# Fitting a helical minibinder to a Fusobacterium glycosyltransferase

The target was a glycosyltransferase family 4 protein from Fusobacterium, or possibly one domain of it: MDNLVCSKKRHKEIRLIYVGSIDKNKNIITTILACKKLLLKGYKVQFTIIGNIKIKINELNENFIKYIPYSPKEEIRKYFIESDIFVMPSRYETFGLVYAEALSQGLPVIYTRGQGFDGQIPDGEVGYSVEYNDVNEIVEKIILIYNNYDSYSSKIKNYIDKFNWENIADDYKMIYDSIMVKKWKIKF

The starting design was a 91-residue minibinder: SKRNKSGMSPEEIAETEAEEEQERKDDKEYLADLIITLILLFILLAETIAEIASGKASKKKQERLKRIAALIIALIFSVIRMIGQTIKKLQ

Backbone model:
């Protein structure tokens, strides 16, 4: 990650992104409902969803959704560059590795309150915590980030530059892998 | 969470109740996994401290210790929040 993105600028439409497996826990339907509310408020919205579907979601047919079932790692980086905000209001998220990854690409994050990522960086610095099923709170935080985008983009770049964010993301992954190995040993 | 069932057909009520039951099972499974993860994080913390005390740890591993501690604190609050939510549902 030595070639981190410069301070991002927002697009004329709000471009949300999610990357990862699409199961019920990731709560994509709540994000889709937030997109619908943003459209009703007069915003232009695009929601890019990249990953393998593990549940039935008929809502992926919405015209504001760009669904990509598979993308190589280098292509995923291009989608991050084209996007404004990473949104994942998971019901449960013990570690939140994907939030750290999105931040390393310069994206503000909307993350679930009271989960493993919450408290790693003060709320409001690089994004916002939300209640996982609160469509209105998600809409409010998207609008707040979008309207003040340069401020969040600058703060994220400062975190990346000052704290050597690649090392922080590597530490998260190392800890996660260590715990997964220990869990595997318990089962076997 | 519970949904308003007023005005629903019997089939809609049954589907909603099945979804609520599945959510309770998922919450129990997540809480159990969270507690196990917390115990394993404490073990990982102790191992990391022992490495630092032995003089074998790099500066990078000392920074990793700070991340382990922060995760433990965050997950303790997650446990407290989930217990509080469970108590509210019983009222």
């Amino acid at each position: 990650m030595d070639n981190l993105v410069c301070s991002k600028k927002r697009h004329k439409e709000i471009r949300l992104i999610y990357v990862g497996s699409i199961d019920k826990n990731k709560n994509i339907i709540t994000t889709i409902l937030a997109c619908k509310k943003l459209l009703l408020k007069g915003y232009k919205v695009q929601f890019t969803i990249i990953g393998n579907i593990k549940i039935k979601i008929n809502e992926l047919n919405e015209n504001f959704i760009k669904y990509i079932p598979y993308s190589p790692k280098e292509e995923i980086r291009k989608y991050f560059i084209e996007s404004d905000i990473f949104v994942m209001p998971s019901r449960y998220e013990t570690f939140g590795l994907v939030y750290a990854e999105a931040l390393s690409q310069g994206l503000p994050v909307i993350y679930t309150r009271g989960q493993g990522f919450d408290g790693q960086i003060p709320d409001g610095e690089v994004g916002y915590s939300v209640e996982y099923n609160d469509v209105n709170e998600i809409v409010e935080k998207i609008i707040l980030i979008y309207n003040n985008y340069d401020s969040y983009s600058s703060k994220i770049k400062n975190y990346i530059d000052k704290f050597n964010w690649e090392n922080i993301a590597d530490d998260y992954k190392m800890i996660y892998d260590s715990i997964m190995v220990k869990k595997w040993k318990i089962k076997f | 969470s519970k949904r308003n069932k007023s005005g629903m057909s019997p089939e809609e009520i049954a589907e909603t109740e099945a979804e609520e039951e599945q959510e309770r099972k998922d919450d129990k499974e997540y809480l159990a996994d969270l507690i196990i993860t917390l115990i394993l994080l404490f073990i990982l913390l102790a191992e990391t401290i022992a490495e630092i005390a032995s003089g074998k740890a790099s500066k990078k591993k000392q920074e990793r210790l700070k991340r382990i501690a922060a995760l433990i604190i965050a997950l303790i609050f997650s446990v407290i929040r989930m217990i509080g939510q469970t108590i509210k549902k019983l009222q």

The site had two parts. A helical stretch of the target offered nonpolar side chains, including Met174, Ile175 and Ile179, bordered by the charges of Asp171, Lys182 and Lys183. Beside it lay two target loops, one running from Arg91 to Phe95 and the other from Gly114 to Gln120. The binder laid two helices across this surface.

Each mutant was built on the best design so far, called the current lead. All structures and binding effects here are model predictions, and experiments might show something different.

## The first helix and its surroundings

The first mutant combined D27P, L41F and L71V. The binder's Asp27 had formed a salt bridge with target Arg91 and a hydrogen bond with Tyr92. Leu41 had rested on target Ile179, and Leu71 on target Phe95, Tyr172 and Ile175. With these mutations, the binder was expected to bind less tightly, and it could not be placed reliably on the target. Proline may have disrupted the helix, or the resized side chains may have fitted poorly, but their effects could not be separated.

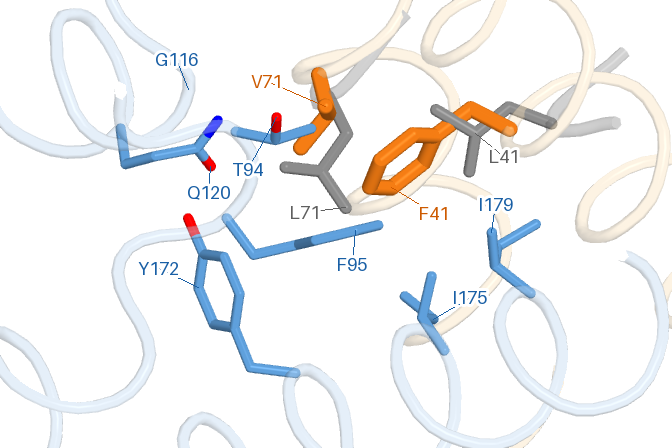
L71V and L41F, overlaid on the earlier pose, with old side chains in gray, new ones in orange and target residues, including Phe95, Tyr172, Ile175 and Ile179, in blue. In every panel, a dashed line is a polar contact in that particular model; the text follows the consensus of the predictions, so the two can differ.

Y30F removed the hydroxyl from the binder's Tyr30, which lay against target Tyr92 and hydrogen-bonded to Gln115. My read on the prediction: probably no real difference in affinity. Phe30 kept the ring contact and gave up the hydrogen bond, suggesting that the hydroxyl added little. The starting design remained the lead.

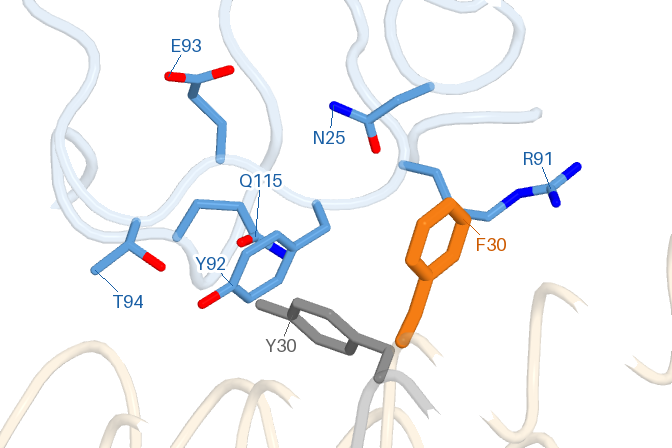
Y30F beside target Tyr92, Glu93, Thr94 and Gln115.

I36E put an acid in place of the binder's Ile36, which had no consistent contact with the target. Predicted affinity came out about level, and the mutation was not kept. Glu36 reached target Lys183 but formed no salt bridge, so simply bringing opposite charges together apparently was not enough.

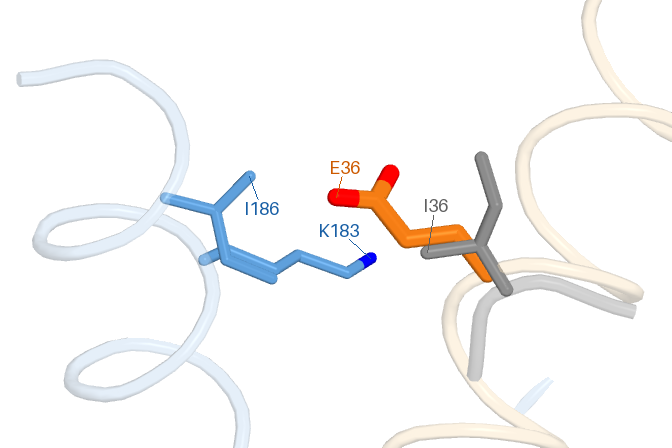
I36E near target Lys183 and Ile186.

S1D changed the binder's first residue, a loop serine with no lasting partner on the target. Against the current lead, binding was predicted to be essentially unchanged. Asp1 found no partner either, which probably explains the result, and the serine stayed.

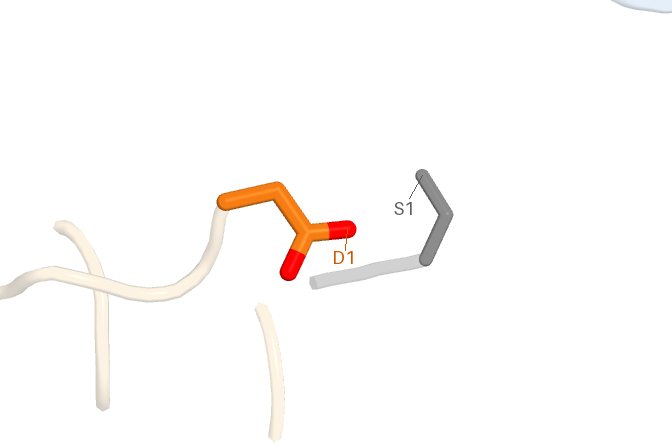
S1D, with the old binder overlaid on the new pose and no target residue close enough to draw.

## The second helix and the target's loops

V79F enlarged the binder's Val79, a second-helix residue that made no steady contact with the target. The predicted consequence was stronger binding, and this mutant became the current lead. Phe79 made no steady contact of its own at this stage. Elsewhere, binder Ser78 gained a hydrogen bond to target Gln115 and binder Met82 settled against target Tyr92, while the binder's Leu44 and Leu71 lost some packing. The ring may have acted indirectly, by adjusting how the helices sat.

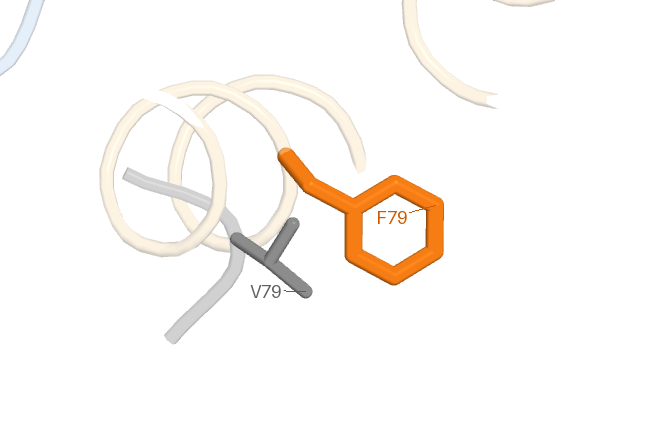
V79F, with no target residue close enough to draw.

R67Y replaced the binder's Arg67, which in the new lead hydrogen-bonded with target Gln120 and leaned on Ile168. With R67Y, the binder was expected to bind far less tightly, and no dependable bound arrangement emerged. A rigid, neutral ring probably could not reproduce the reach and hydrogen bonding of arginine, or its positive charge near target Asp171.

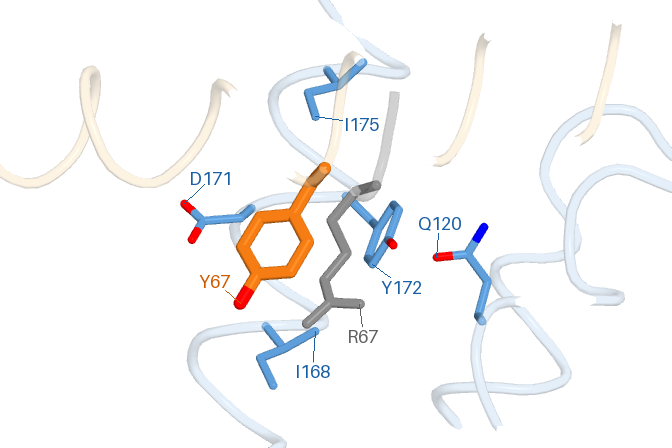
R67Y among target Gln120, Ile168, Asp171 and Tyr172.

F77L changed the binder's Phe77, which only grazed target Gly114. I read this prediction as a probable large loss in affinity. Leu77 had no stable target contact, binder Thr37 came away from target Thr94, and binder Leu71 picked up target Gly116. These small changes did not explain so large a drop, though the ring may have supported the binder's own structure.

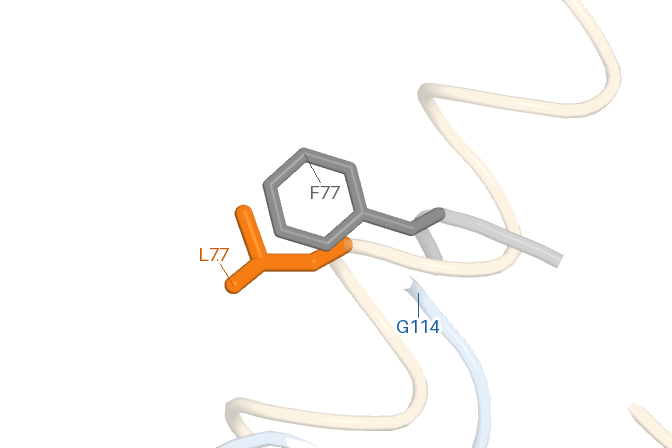
F77L beside target Gly114.

L75V, R81P and Q85S came together on the second helix. Leu75 had rested on target Thr94, Arg81 had formed a salt bridge with target Glu131, and Gln85 had hydrogen-bonded to target Tyr92. The mutant showed a steep loss in predicted affinity, and its position on the target was uncertain. Proline within a helix was a natural suspect, since it cannot donate a backbone hydrogen bond, but the two shortened side chains could also have contributed.

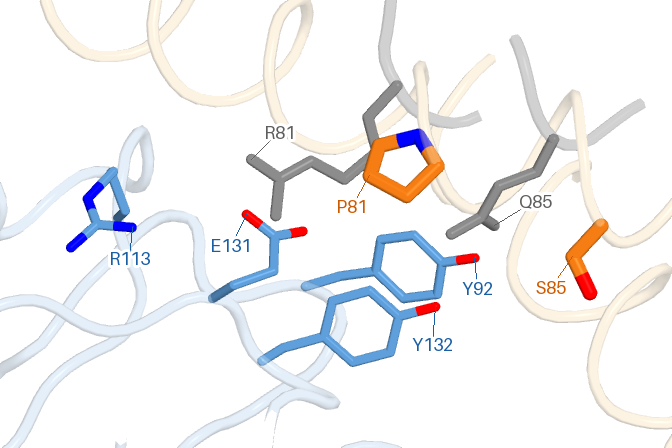
R81P and Q85S near target Tyr92, Arg113, Glu131 and Tyr132.

## Around the target's Tyr92 and Asp171

Y30A cut the binder's Tyr30, still in contact with target Tyr92 and Gln115, down to a methyl group. Against the current lead, this was predicted to make a much poorer binder. Ala30 still touched target Tyr92, and binder Arg67 even gained a salt bridge to target Asp171. Since Y30F had shed the same hydrogen bond at no clear cost, the missing ring was the likelier cause.

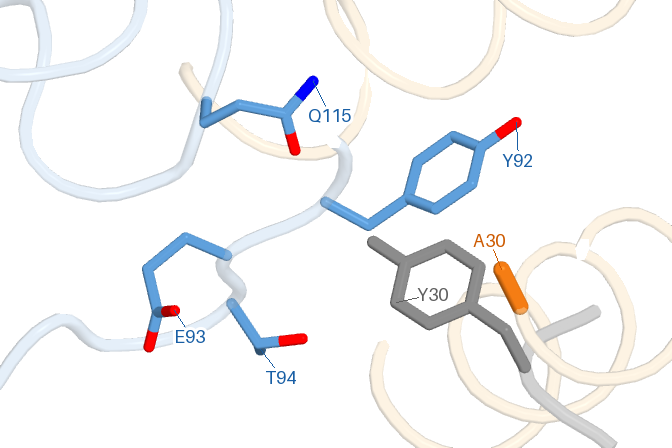
Y30A facing target Tyr92, Glu93, Thr94 and Gln115.

Q85N shortened the binder's Gln85, a hydrogen-bond partner of target Tyr92, by one carbon. The modelled consequence was roughly preserved binding, and the lead did not change. Asn85 only brushed Tyr92, while binder Asp33 gained a hydrogen bond to target Thr94. Either the original bond mattered little or the new one offset its loss.

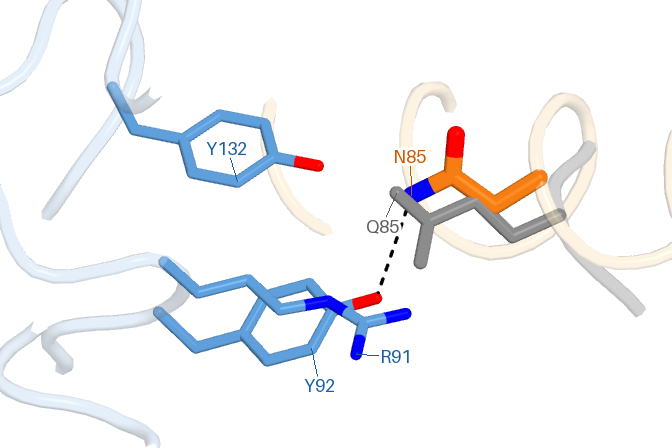
Q85N near target Arg91, Tyr92 and Tyr132.

R64W replaced the binder's Arg64, which formed a salt bridge with target Asp171 and lay against Ile175. With tryptophan there, the binder was expected to bind more tightly, so R64W joined V79F in the lead. Trp64 spread over target Asp171, Met174 and Ile175, and binder Lys60 took over the salt bridge. The broad indole ring probably covered this partly nonpolar patch better than arginine had.

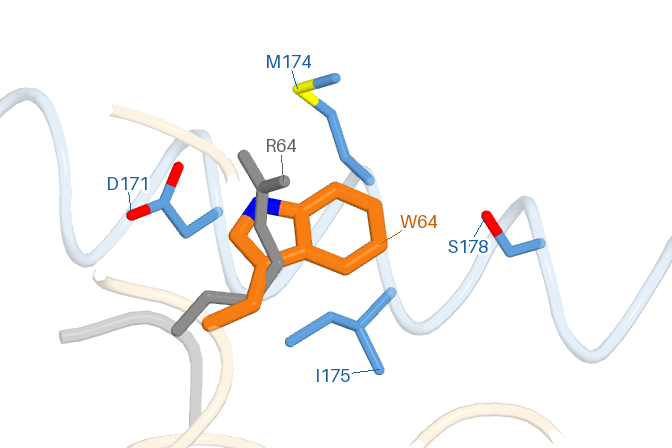
R64W against target Asp171, Met174, Ile175 and Ser178.

Y30F then returned alongside I49L and L65H. The binder's Tyr30 still touched target Tyr92 and Gln115, whereas its Ile49 and Leu65 had no regular target contacts. My read on the modelled trio: probably a gain in affinity. All three were carried forward.

The binder shifted on the target, and Phe30 nestled against target Tyr92, Glu93, Thr94 and Gln115. The binder's Asp26 and Asp27 gained contacts with target Tyr92, while its Lys60 let go of target Asp171. Leu49 and His65 stayed off the interface. Because Y30F alone had been neutral in the starting design, the gain could not be assigned to any one mutation.

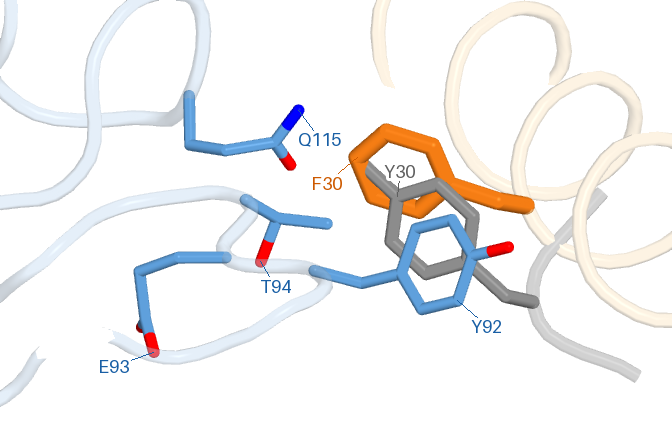
Y30F, from the triple mutant, among target Tyr92, Glu93, Thr94 and Gln115.

## Along the target's helix

L40Q made a polar residue of the binder's Leu40, which sat among target Ile179, Lys182, Lys183 and Ile186. Predicted affinity fell sharply. Gln40 kept most of those neighbors but lost Lys183, and binder Leu44 lost target Lys182. An amide was probably a poor match for a surface built from isoleucines and the hydrocarbon stems of lysines.

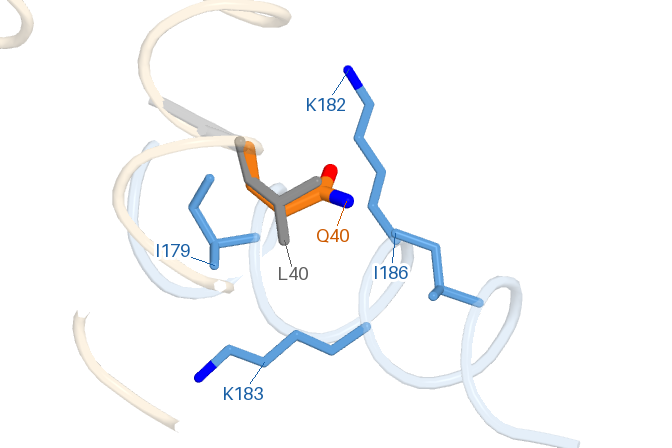
L40Q among target Ile179, Lys182, Lys183 and Ile186.

I68L moved the branch point of the binder's Ile68, which lay against target Asp171 and Ile175. Compared with the current lead, the mutant was predicted to bind about equally well, and it was not adopted. Leu68 kept both partners, suggesting that either nonpolar shape fitted here.

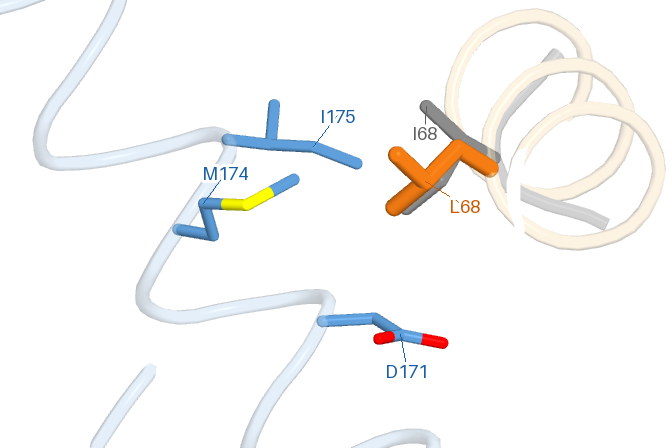
I68L beside target Asp171, Met174 and Ile175.

L44K put a positive charge at the binder's Leu44, which touched target Ile175, Ser178 and Lys182. The computed consequence was weaker binding. Lys44 made only glancing contact with target Met174 and Ser178. The likely cost was lost nonpolar packing, perhaps with some repulsion from target Lys182.

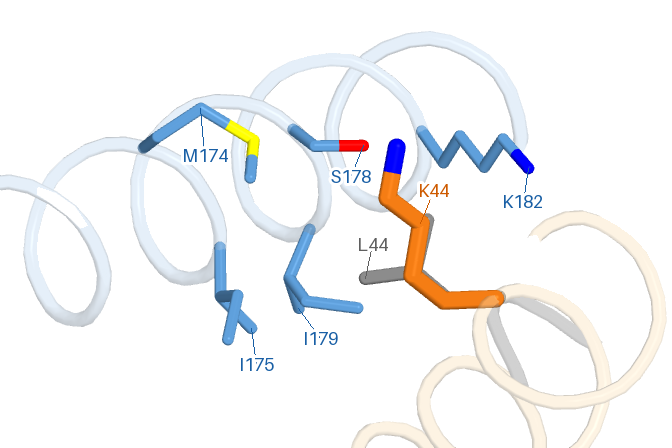
L44K near target Met174, Ile175, Ser178 and Lys182.

## The target's lysines and the Arg91 to Phe95 loop

D33W, F79Y and Q85L were tried together. In the current lead, Asp33 formed a salt bridge with target Lys183, Phe79 now rested on target Thr94 and Phe95, and Gln85 skimmed target Gly114. My reading of the prediction was a probable large drop in affinity. Trp33 lay against target Met180 and Lys183 without the salt bridge, while Tyr79 and Leu85 kept their predecessors' contacts. The lost charge pair or a hydroxyl pushed into a nonpolar contact could have been responsible, but none of the three was tested alone.

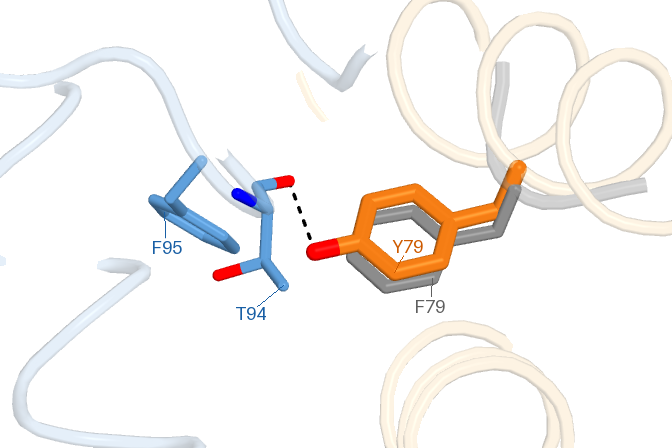
F79Y against target Thr94 and Phe95.

E47R reversed the charge of the binder's Glu47, the salt-bridge partner of target Lys182. With E47R, the binder was expected to bind far less tightly. Arg47 sat close to that lysine, and binder Leu44 lost its contacts with target Ser178 and Lys182. Turning attraction into repulsion probably loosened the neighboring packing as well.

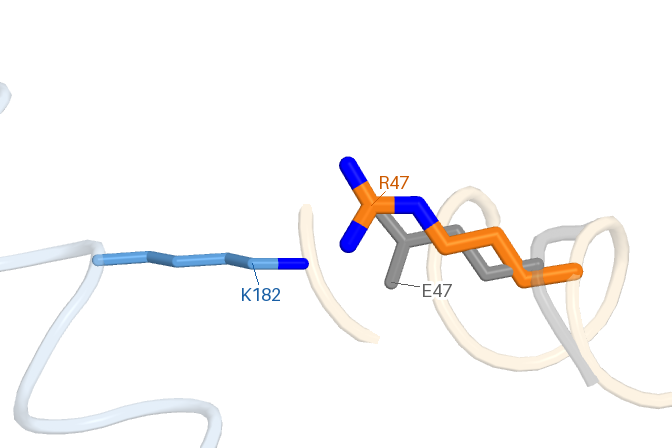
E47R beside target Lys182.

E23Q, F30L and I72V spanned both binder helices. Glu23 had lightly touched target Arg91 and Tyr92, Phe30 had nestled between the target's loops, and Ile72 had rested on target Ile175. My read on this prediction: probably a large loss in affinity. Gln23 still grazed Arg91 and Val72 still reached Ile175, but Leu30 had no steady contact, and binder Asp27 lost part of its hold on target Tyr92. The echo of Y30A pointed to the missing ring, although the other mutations may have shared the blame.

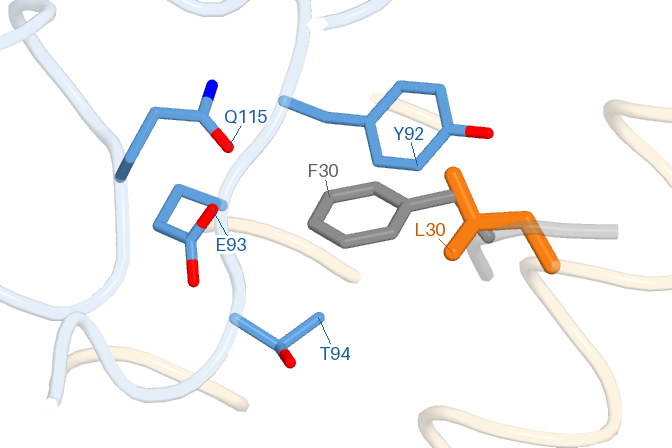
F30L near target Tyr92, Glu93, Thr94 and Gln115.

## The interface as a whole

The best design carried Y30F, I49L, R64W, L65H and V79F, and was predicted to bind far better than the start, with a confidently modelled interface.

Its sequence was: SKRNKSGMSPEEIAETEAEEEQERKDDKEFLADLIITLILLFILLAETLAEIASGKASKKKQEWHKRIAALIIALIFSFIRMIGQTIKKLQ

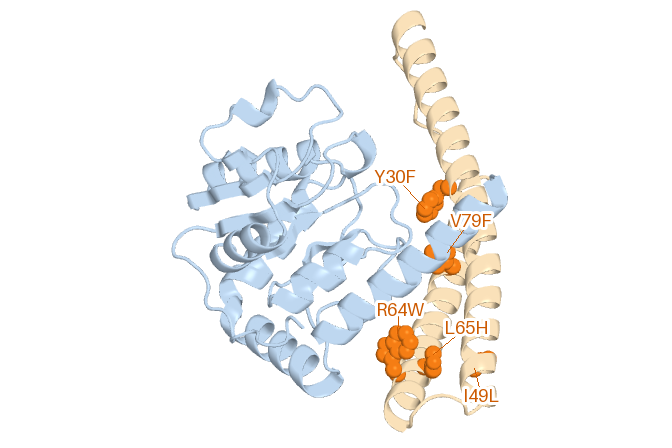
The final complex, with the target in pale blue, the binder in pale orange and the side chains that differ from the start as orange spheres.

Along the target's helix, the predictions favored a nonpolar binder face: leucines at 40 and 44, tryptophan at 64, and either isoleucine or leucine at 68. Around it they favored complementary charges, most clearly Glu47 opposite target Lys182 and Arg67 near target Asp171. The binder's Asp33, Leu41, Leu71 and Leu75 also sat in the interface, but were only changed in combinations.

At the target's loops, the predictions favored an aromatic ring at binder position 30, with no need for a hydroxyl, and phenylalanine at 79. They also favored keeping Phe77, despite its slight contact. The changes to avoid were polar or charged side chains at 40 and 44, a positive charge at 47, tyrosine at 67, loss of the rings at 30 and 77 and, less certainly, proline in either helix.